The target was a WGR domain-containing protein from Marinobacter, and the sequence used may represent a single domain of it. The binding site took in the target's N-terminal segment, one face of a later helix and the loop that follows that helix.

Target sequence: MKLHYFHGRSPLHSLVLWQGKRRLELHIKKVSGGIWSVLVLAGGPDGQPDVTRCRGPYPDREKAEAALRQLAGNLLEQGYSPSRDEPVQWTVCAQRLARDLRQQAEANQGHYRFDPEQPEPTL

Starting design, a three-helix minibinder of 63 residues: NSSEEDLEWLMDLFEMMLESILRRNGSISEESKRVMRRIFRRLFREYGFIEEFERAWDYVFNQ

Predicted complex (target, then binder):
Amino acid sequence: MKLHYFHGRSPLHSLVLWQGKRRLELHIKKVSGGIWSVLVLAGGPDGQPDVTRCRGPYPDREKAEAALRQLAGNLLEQGYSPSRDEPVQWTVCAQRLARDLRQQAEANQGHYRFDPEQPEPTL
Amino acid sequence: NSSEEDLEWLMDLFEMMLESILRRNGSISEESKRVMRRIFRRLFREYGFIEEFERAWDYVFNQ
Repeated sequence: MKLHYFHGRSPLHSLVLWQGKRRLELHIKKVSGGIWSVLVLAGGPDGQPDVTRCRGPYPDREKAEAALRQLAGNLLEQGYSPSRDEPVQWTVCAQRLARDLRQQAEANQGHYRFDPEQPEPTL
Repeated sequence: NSSEEDLEWLMDLFEMMLESILRRNGSISEESKRVMRRIFRRLFREYGFIEEFERAWDYVFNQ
């Protein structure tokens, strides 16, 4: 079995997925220098997300992207359908969450744990 | 150009799911293979890439 059929993959910074009327948006955000996060926003087809989660910190974009890809693969296994929709519905929410994470990281002076291999809980 | 981007996106998703299964289990069962094929054949067909899917499937699993 050959894993990498299509090589030269494009950068991935966001992804939209659906299961029924439940929308997920996955985002990569730079929280601060050397601190990157994957944000998971979930909710109905309209309005604001009702669940938000984050993964991180990651030391660089490449690590955050790898984590997003692993999460997306798991969501596909769970039966989520990917979409070419632009992730604009919750972009502002994602930006606000990234700002909040930066303020928390600055207040805690490095108490922020780093574990990119942590298993994804059920959404 | 949007057609090529769609195909790259679909191939990327296919690899994401396969990598997830392999990471969790170390291998892919025949049942997981059938489920994955059903999902991605439908998805690639929706975008007009059924022949590209069948070629990728054969490359990954039959060579």

All structures and mutation effects described here came from computation, and none was measured experimentally. Each step made one mutation in the working design, meaning the best binder so far, and was judged against it.

The first step, Glu5Asp, left predicted binding essentially unchanged. Near the start of the binder's first helix, the glutamate had only grazed target Arg84, whereas the aspartate made a backbone hydrogen bond with it. Shortening the side chain while keeping its charge brought no clear benefit, and the starting sequence remained the working design.

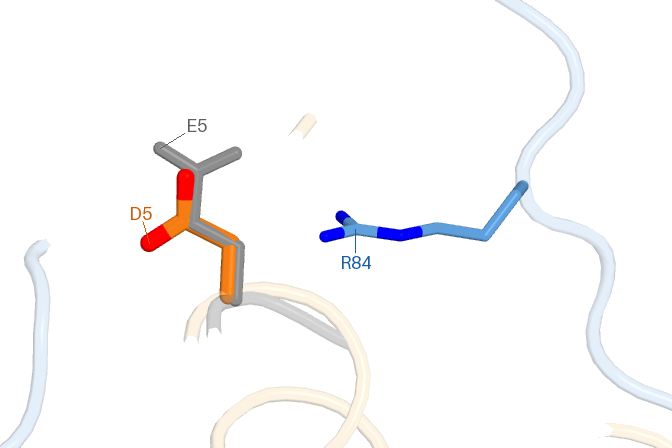
Glu5Asp beside target Arg84, with the old side chain in gray, the new one in orange and the target residue in blue. In every panel, a dashed line is a polar contact in that particular model; the text goes by what most predictions agree on, which may be fewer bonds.

With Tyr59Leu, in the third helix, predicted affinity stayed about the same. The tyrosine had rested against target Lys2 and Tyr5, while leucine reached only Tyr5. Binder Val60 and Phe61 also lost contact with target Met1, and Val60 gave up its backbone hydrogen bond to target Lys2. The contacts did not explain why these losses cost so little. Tyr59 was kept.

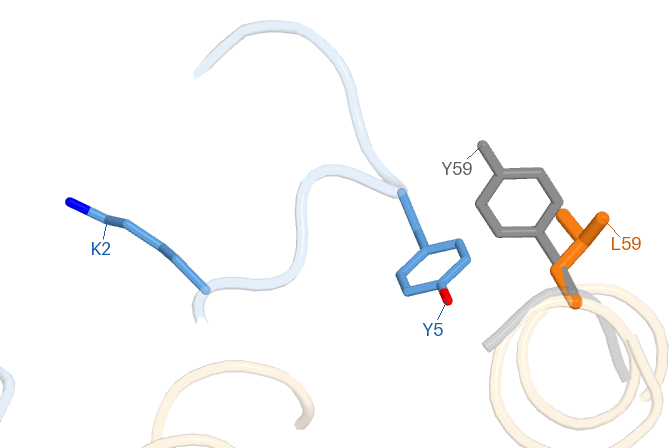
Tyr59Leu with target Lys2 and Tyr5.

Gln63Trp, at the binder's C-terminus, was computed to be strongly unfavorable. Glutamine had brushed target Lys2, and the much larger indole did no more than brush Met1 and Lys2. Binder Ile28 gained contact with target Met1, but binder Leu13 and Arg23 parted from target Leu76 and Gln70, respectively. The bulky end residue may have shifted the binder without finding a pocket of its own, and it was dropped.

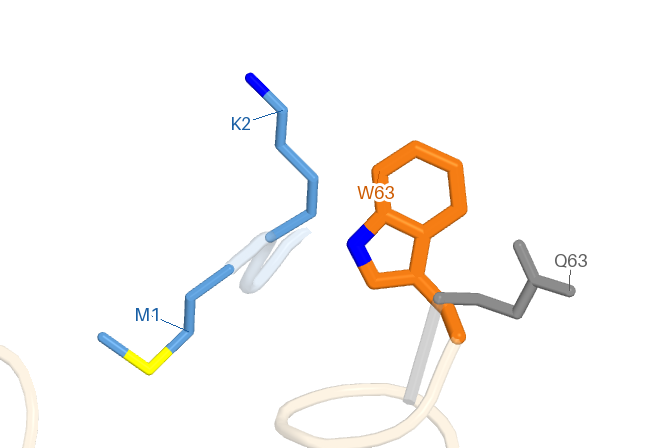
Gln63Trp with target Met1 and Lys2.

Met17Ser sharply reduced predicted binding. From the first helix, methionine had lain against Leu76 and Glu77 of the target helix; with serine, the binder could not be placed reliably. A short, polar side chain probably could not cover the surface that the long, nonpolar one had buried. Met17 stayed.

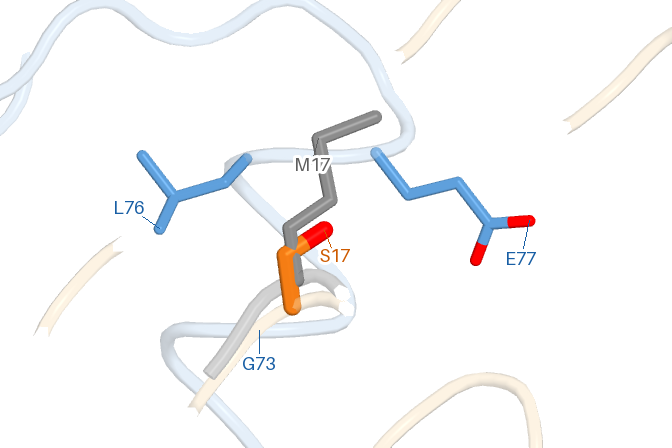
Met17Ser with target Gly73, Leu76 and Glu77.

Asp6Asn was predicted to stabilize the complex. Early in the first helix, the aspartate had formed a salt bridge with target Arg84, and asparagine replaced it with a hydrogen bond to the same residue. A neutral amide may have been cheaper to desolvate, or may have eased repulsion in this very acidic stretch of the binder. The mutation entered the working design.

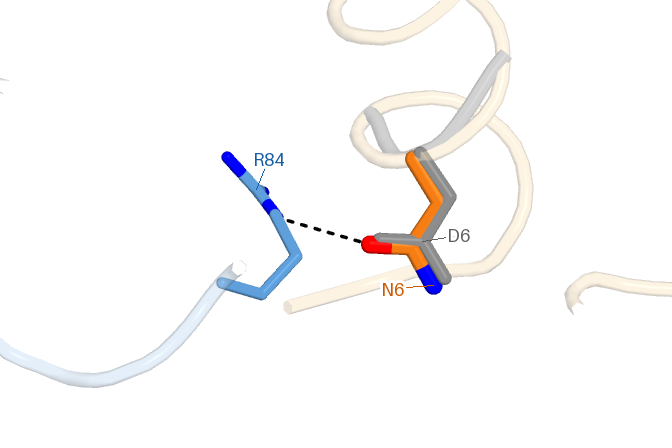
Asp6Asn with target Arg84.

Ser20Ala, further along that helix, was computed to be roughly neutral. Serine had sat against target Gly73 and Glu77, hydrogen bonding to Glu77 and the backbone of Asn74, and alanine kept only the Gly73 contact. Binder Arg24 picked up a hydrogen bond to target Asn74, perhaps in compensation, while binder Trp9 lost touch with target Leu15. The hydroxyl appeared dispensable, but with nothing gained, serine was retained.

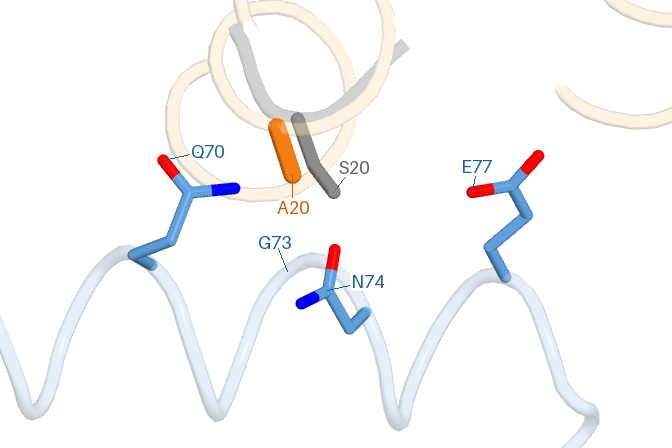
Ser20Ala with target Gln70, Gly73, Asn74 and Glu77.

After Trp9Phe, the modelled interaction got much weaker. At this first-helix position, both rings contacted target Leu15, Pro82, Ser83 and Arg84, and binder Asp12 even gained a contact with target Arg9. The contacts alone therefore did not account for the result, though the broader indole may have filled the surface along the target loop more completely. The working design kept Trp9.

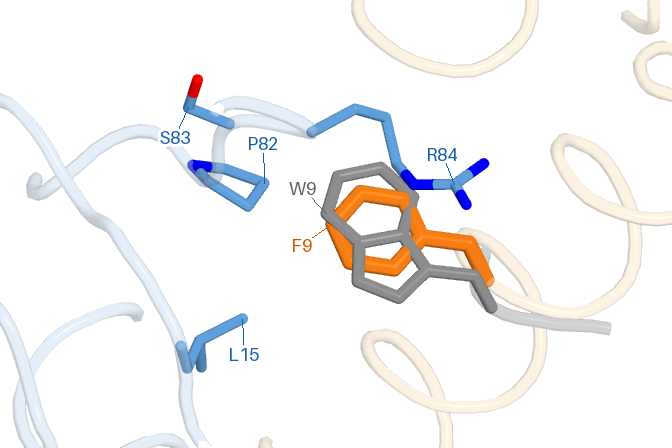
Trp9Phe with target Leu15, Pro82, Ser83 and Arg84.

Predicted affinity was lower for Tyr59Ala. Where tyrosine had met target Lys2 and Tyr5, alanine made no consistent contact. Binder Met11 gained target Phe6, but binder Leu18 lost target Met1, binder Ala56 lost target Tyr5, and the backbone bond from binder Val60 to target Lys2 disappeared. Since leucine had been tolerated, the position seemed to need enough bulk to reach target Tyr5, aromatic or not. The mutation was set aside.

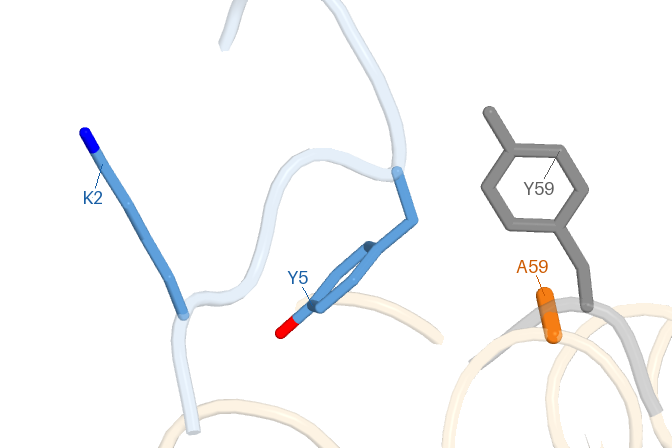
Tyr59Ala with target Lys2 and Tyr5.

Met17Tyr was predicted to destabilize the complex severely. Tyrosine contacted target Gly73 and Glu77 and hydrogen bonded to the latter, but gave up methionine's contact with Leu76. Binder Asp12 also lost its salt bridge to target Arg69, and binder Leu13 came away from target Leu15 and Leu76. The rigid ring may have propped the first helix off the surface, and it was not adopted.

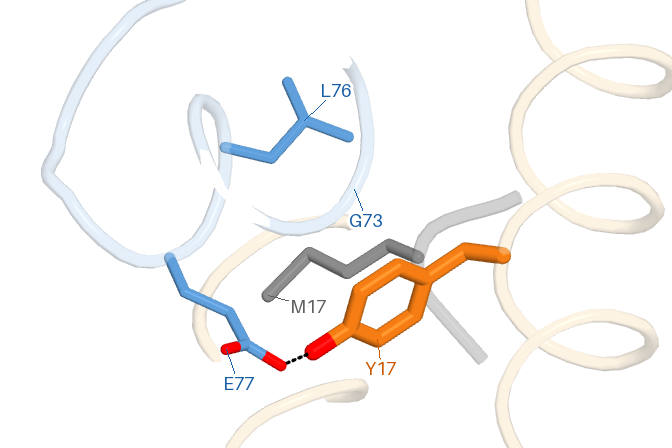
Met17Tyr with target Gly73, Leu76 and Glu77.

For Ser20Asp, predicted binding was greatly reduced. Serine had fitted closely against target Gly73, Asn74 and Glu77, whereas the aspartate variant gave no trustworthy bound arrangement. Given the tolerance for alanine, the lost hydroxyl was an unlikely cause. More plausibly, a larger, negative group was crowded by the target helix and repelled by its Glu77. Ser20 remained.

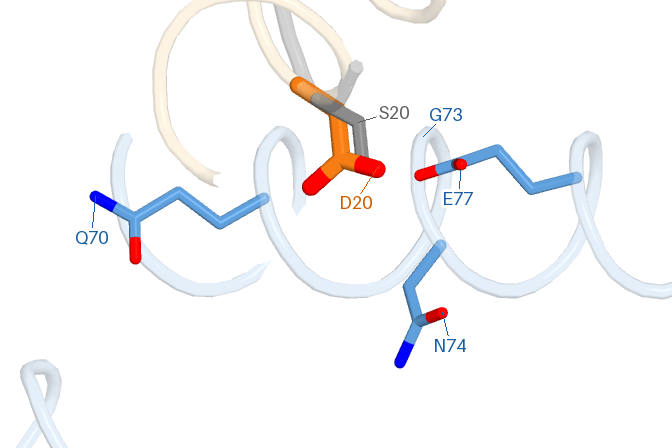
Ser20Asp, laid onto the earlier design's pose, with target Gln70, Gly73, Asn74 and Glu77.

Arg23Asp, late in the first helix, made the modelled interaction far weaker. Arginine had leaned on target Gln70, and with aspartate the binder's placement became uncertain. The mutation both shortened the side chain and reversed its charge, and either could have been responsible. It was discarded.

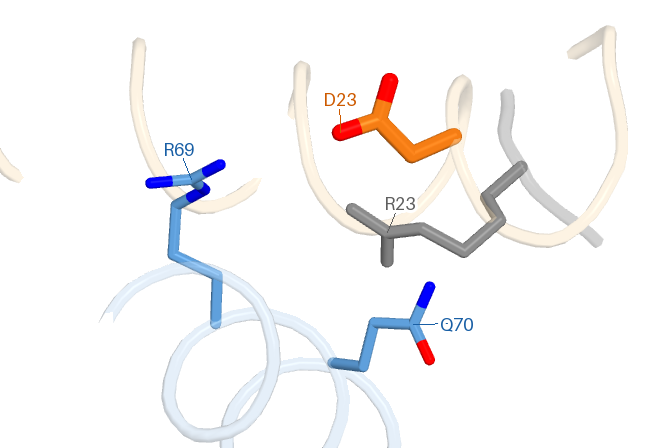
Arg23Asp with target Arg69 and Gln70.

With Glu19Gln, predicted affinity was higher. This first-helix glutamate had made a salt bridge with target Arg9, while glutamine only skimmed target Leu3, so its own contacts did not explain the gain. In the resulting model, target Arg9 was paired with binder Glu15, suggesting that a second acid nearby was unnecessary. Gln19 joined Asn6 in the working design.

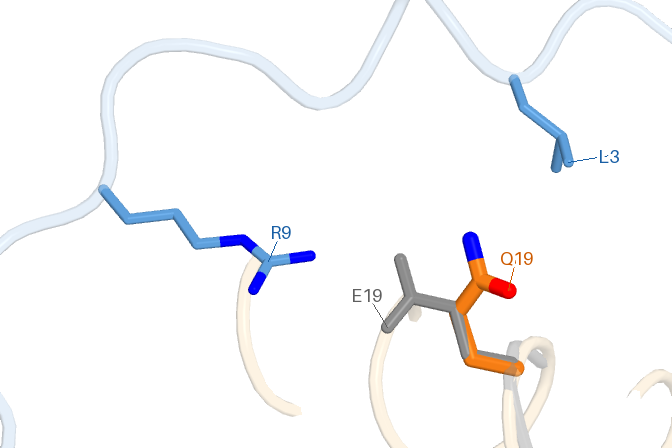
Glu19Gln with target Leu3 and Arg9.

Ser20Ala, repeated on this background, made no appreciable difference to predicted binding. Alanine lost serine's links to target Asn74 and Glu77, stayed against Gly73 and made a backbone hydrogen bond with Gln70. Binder Met16 gained target Leu12, while binder Trp9 again lost target Leu15. Small size seemed to matter more here than the hydroxyl, and the working design was left as it was.

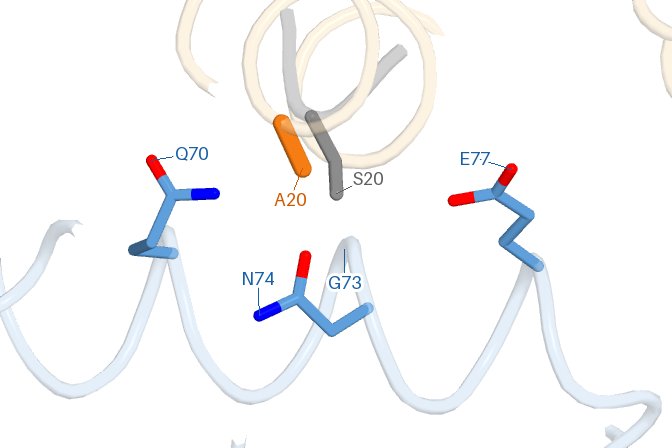
Ser20Ala alongside target Gln70, Gly73, Asn74 and Glu77.

Met17Tyr was also repeated and was computed to be highly unfavorable. This time tyrosine kept both of methionine's partners, target Leu76 and Glu77, adding Gly73 and a hydrogen bond to Glu77. Binder Met16 reached target Ala72, and binder Tyr47 bonded to the backbone of target Arg84. However, binder Asp12, Leu13 and Ser20 lost their respective links to target Arg69, Leu76 and Gly73. The first two losses occurred in both tyrosine steps, suggesting that the ring disturbed its neighbors' fit. Methionine was kept.

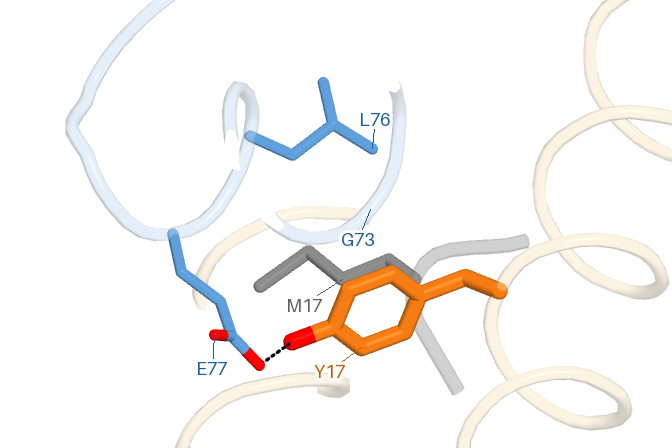
Met17Tyr alongside target Gly73, Leu76 and Glu77.

Val60Tyr, in the third helix, was predicted to destabilize the complex. Valine had nestled among target Met1, Tyr5 and Phe6, with a backbone-to-backbone hydrogen bond to Lys2, whereas tyrosine made only glancing contact with His4 and Tyr5. Binder Phe14 and Leu22 lost target Phe6 and Leu3, respectively, and binder Tyr59 lost its hydrogen bond to target His4. The ring was probably too large for this space and was not carried forward.

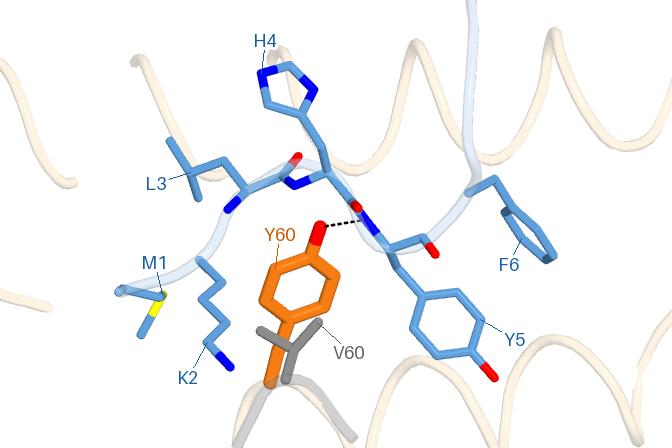
Val60Tyr with target residues Met1 through Phe6.

Leu22Ile reduced predicted binding. Both isomers reached from the first helix to target Met1 and Leu3, but with isoleucine, binder Val60 no longer touched target Met1. Moving the branch closer to the backbone may have altered how this shared hydrophobic patch fitted together. Leu22 was retained.

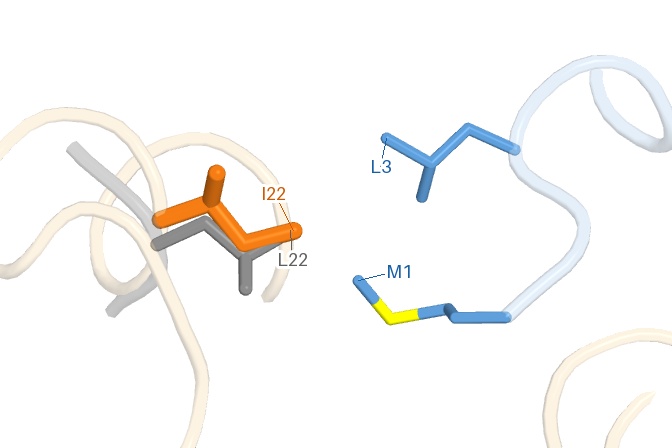
Leu22Ile with target Met1 and Leu3.

The best design overall carried Asp6Asn and Glu19Gln. Its predicted binding was improved over the start, and its interface was modelled with confidence.

Final design: NSSEENLEWLMDLFEMMLQSILRRNGSISEESKRVMRRIFRRLFREYGFIEEFERAWDYVFNQ

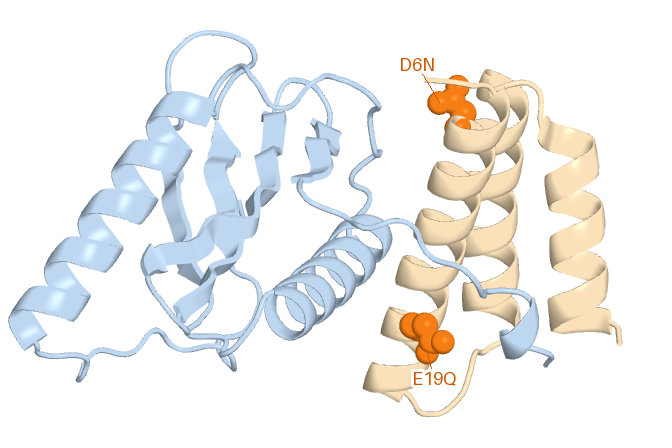
The whole final complex, with the target in pale blue, the binder in pale orange and the side chains from Asp6Asn and Glu19Gln as orange spheres.

For this target, the predictions favored a binder whose first helix carried most of the interface. They called for the large indole of Trp9 against the target loop around Pro82, the flexible, nonpolar Met17 against target Leu76 and Glu77, a small serine or alanine at position 20 opposite target Gly73, and arginine over aspartate at position 23. Neutral amides were preferred to acids at binder positions 6 and 19, even though the acids formed salt bridges.

Against the target's N-terminal segment, the predictions favored binder Leu22, a compact Val60 and a sizeable side chain, tyrosine or leucine, at position 59. They argued against tyrosine at binder positions 17 and 60, tryptophan at 63, aspartate at 20 and isoleucine at 22, and against shrinking Trp9 to phenylalanine, Met17 to serine or Tyr59 to alanine.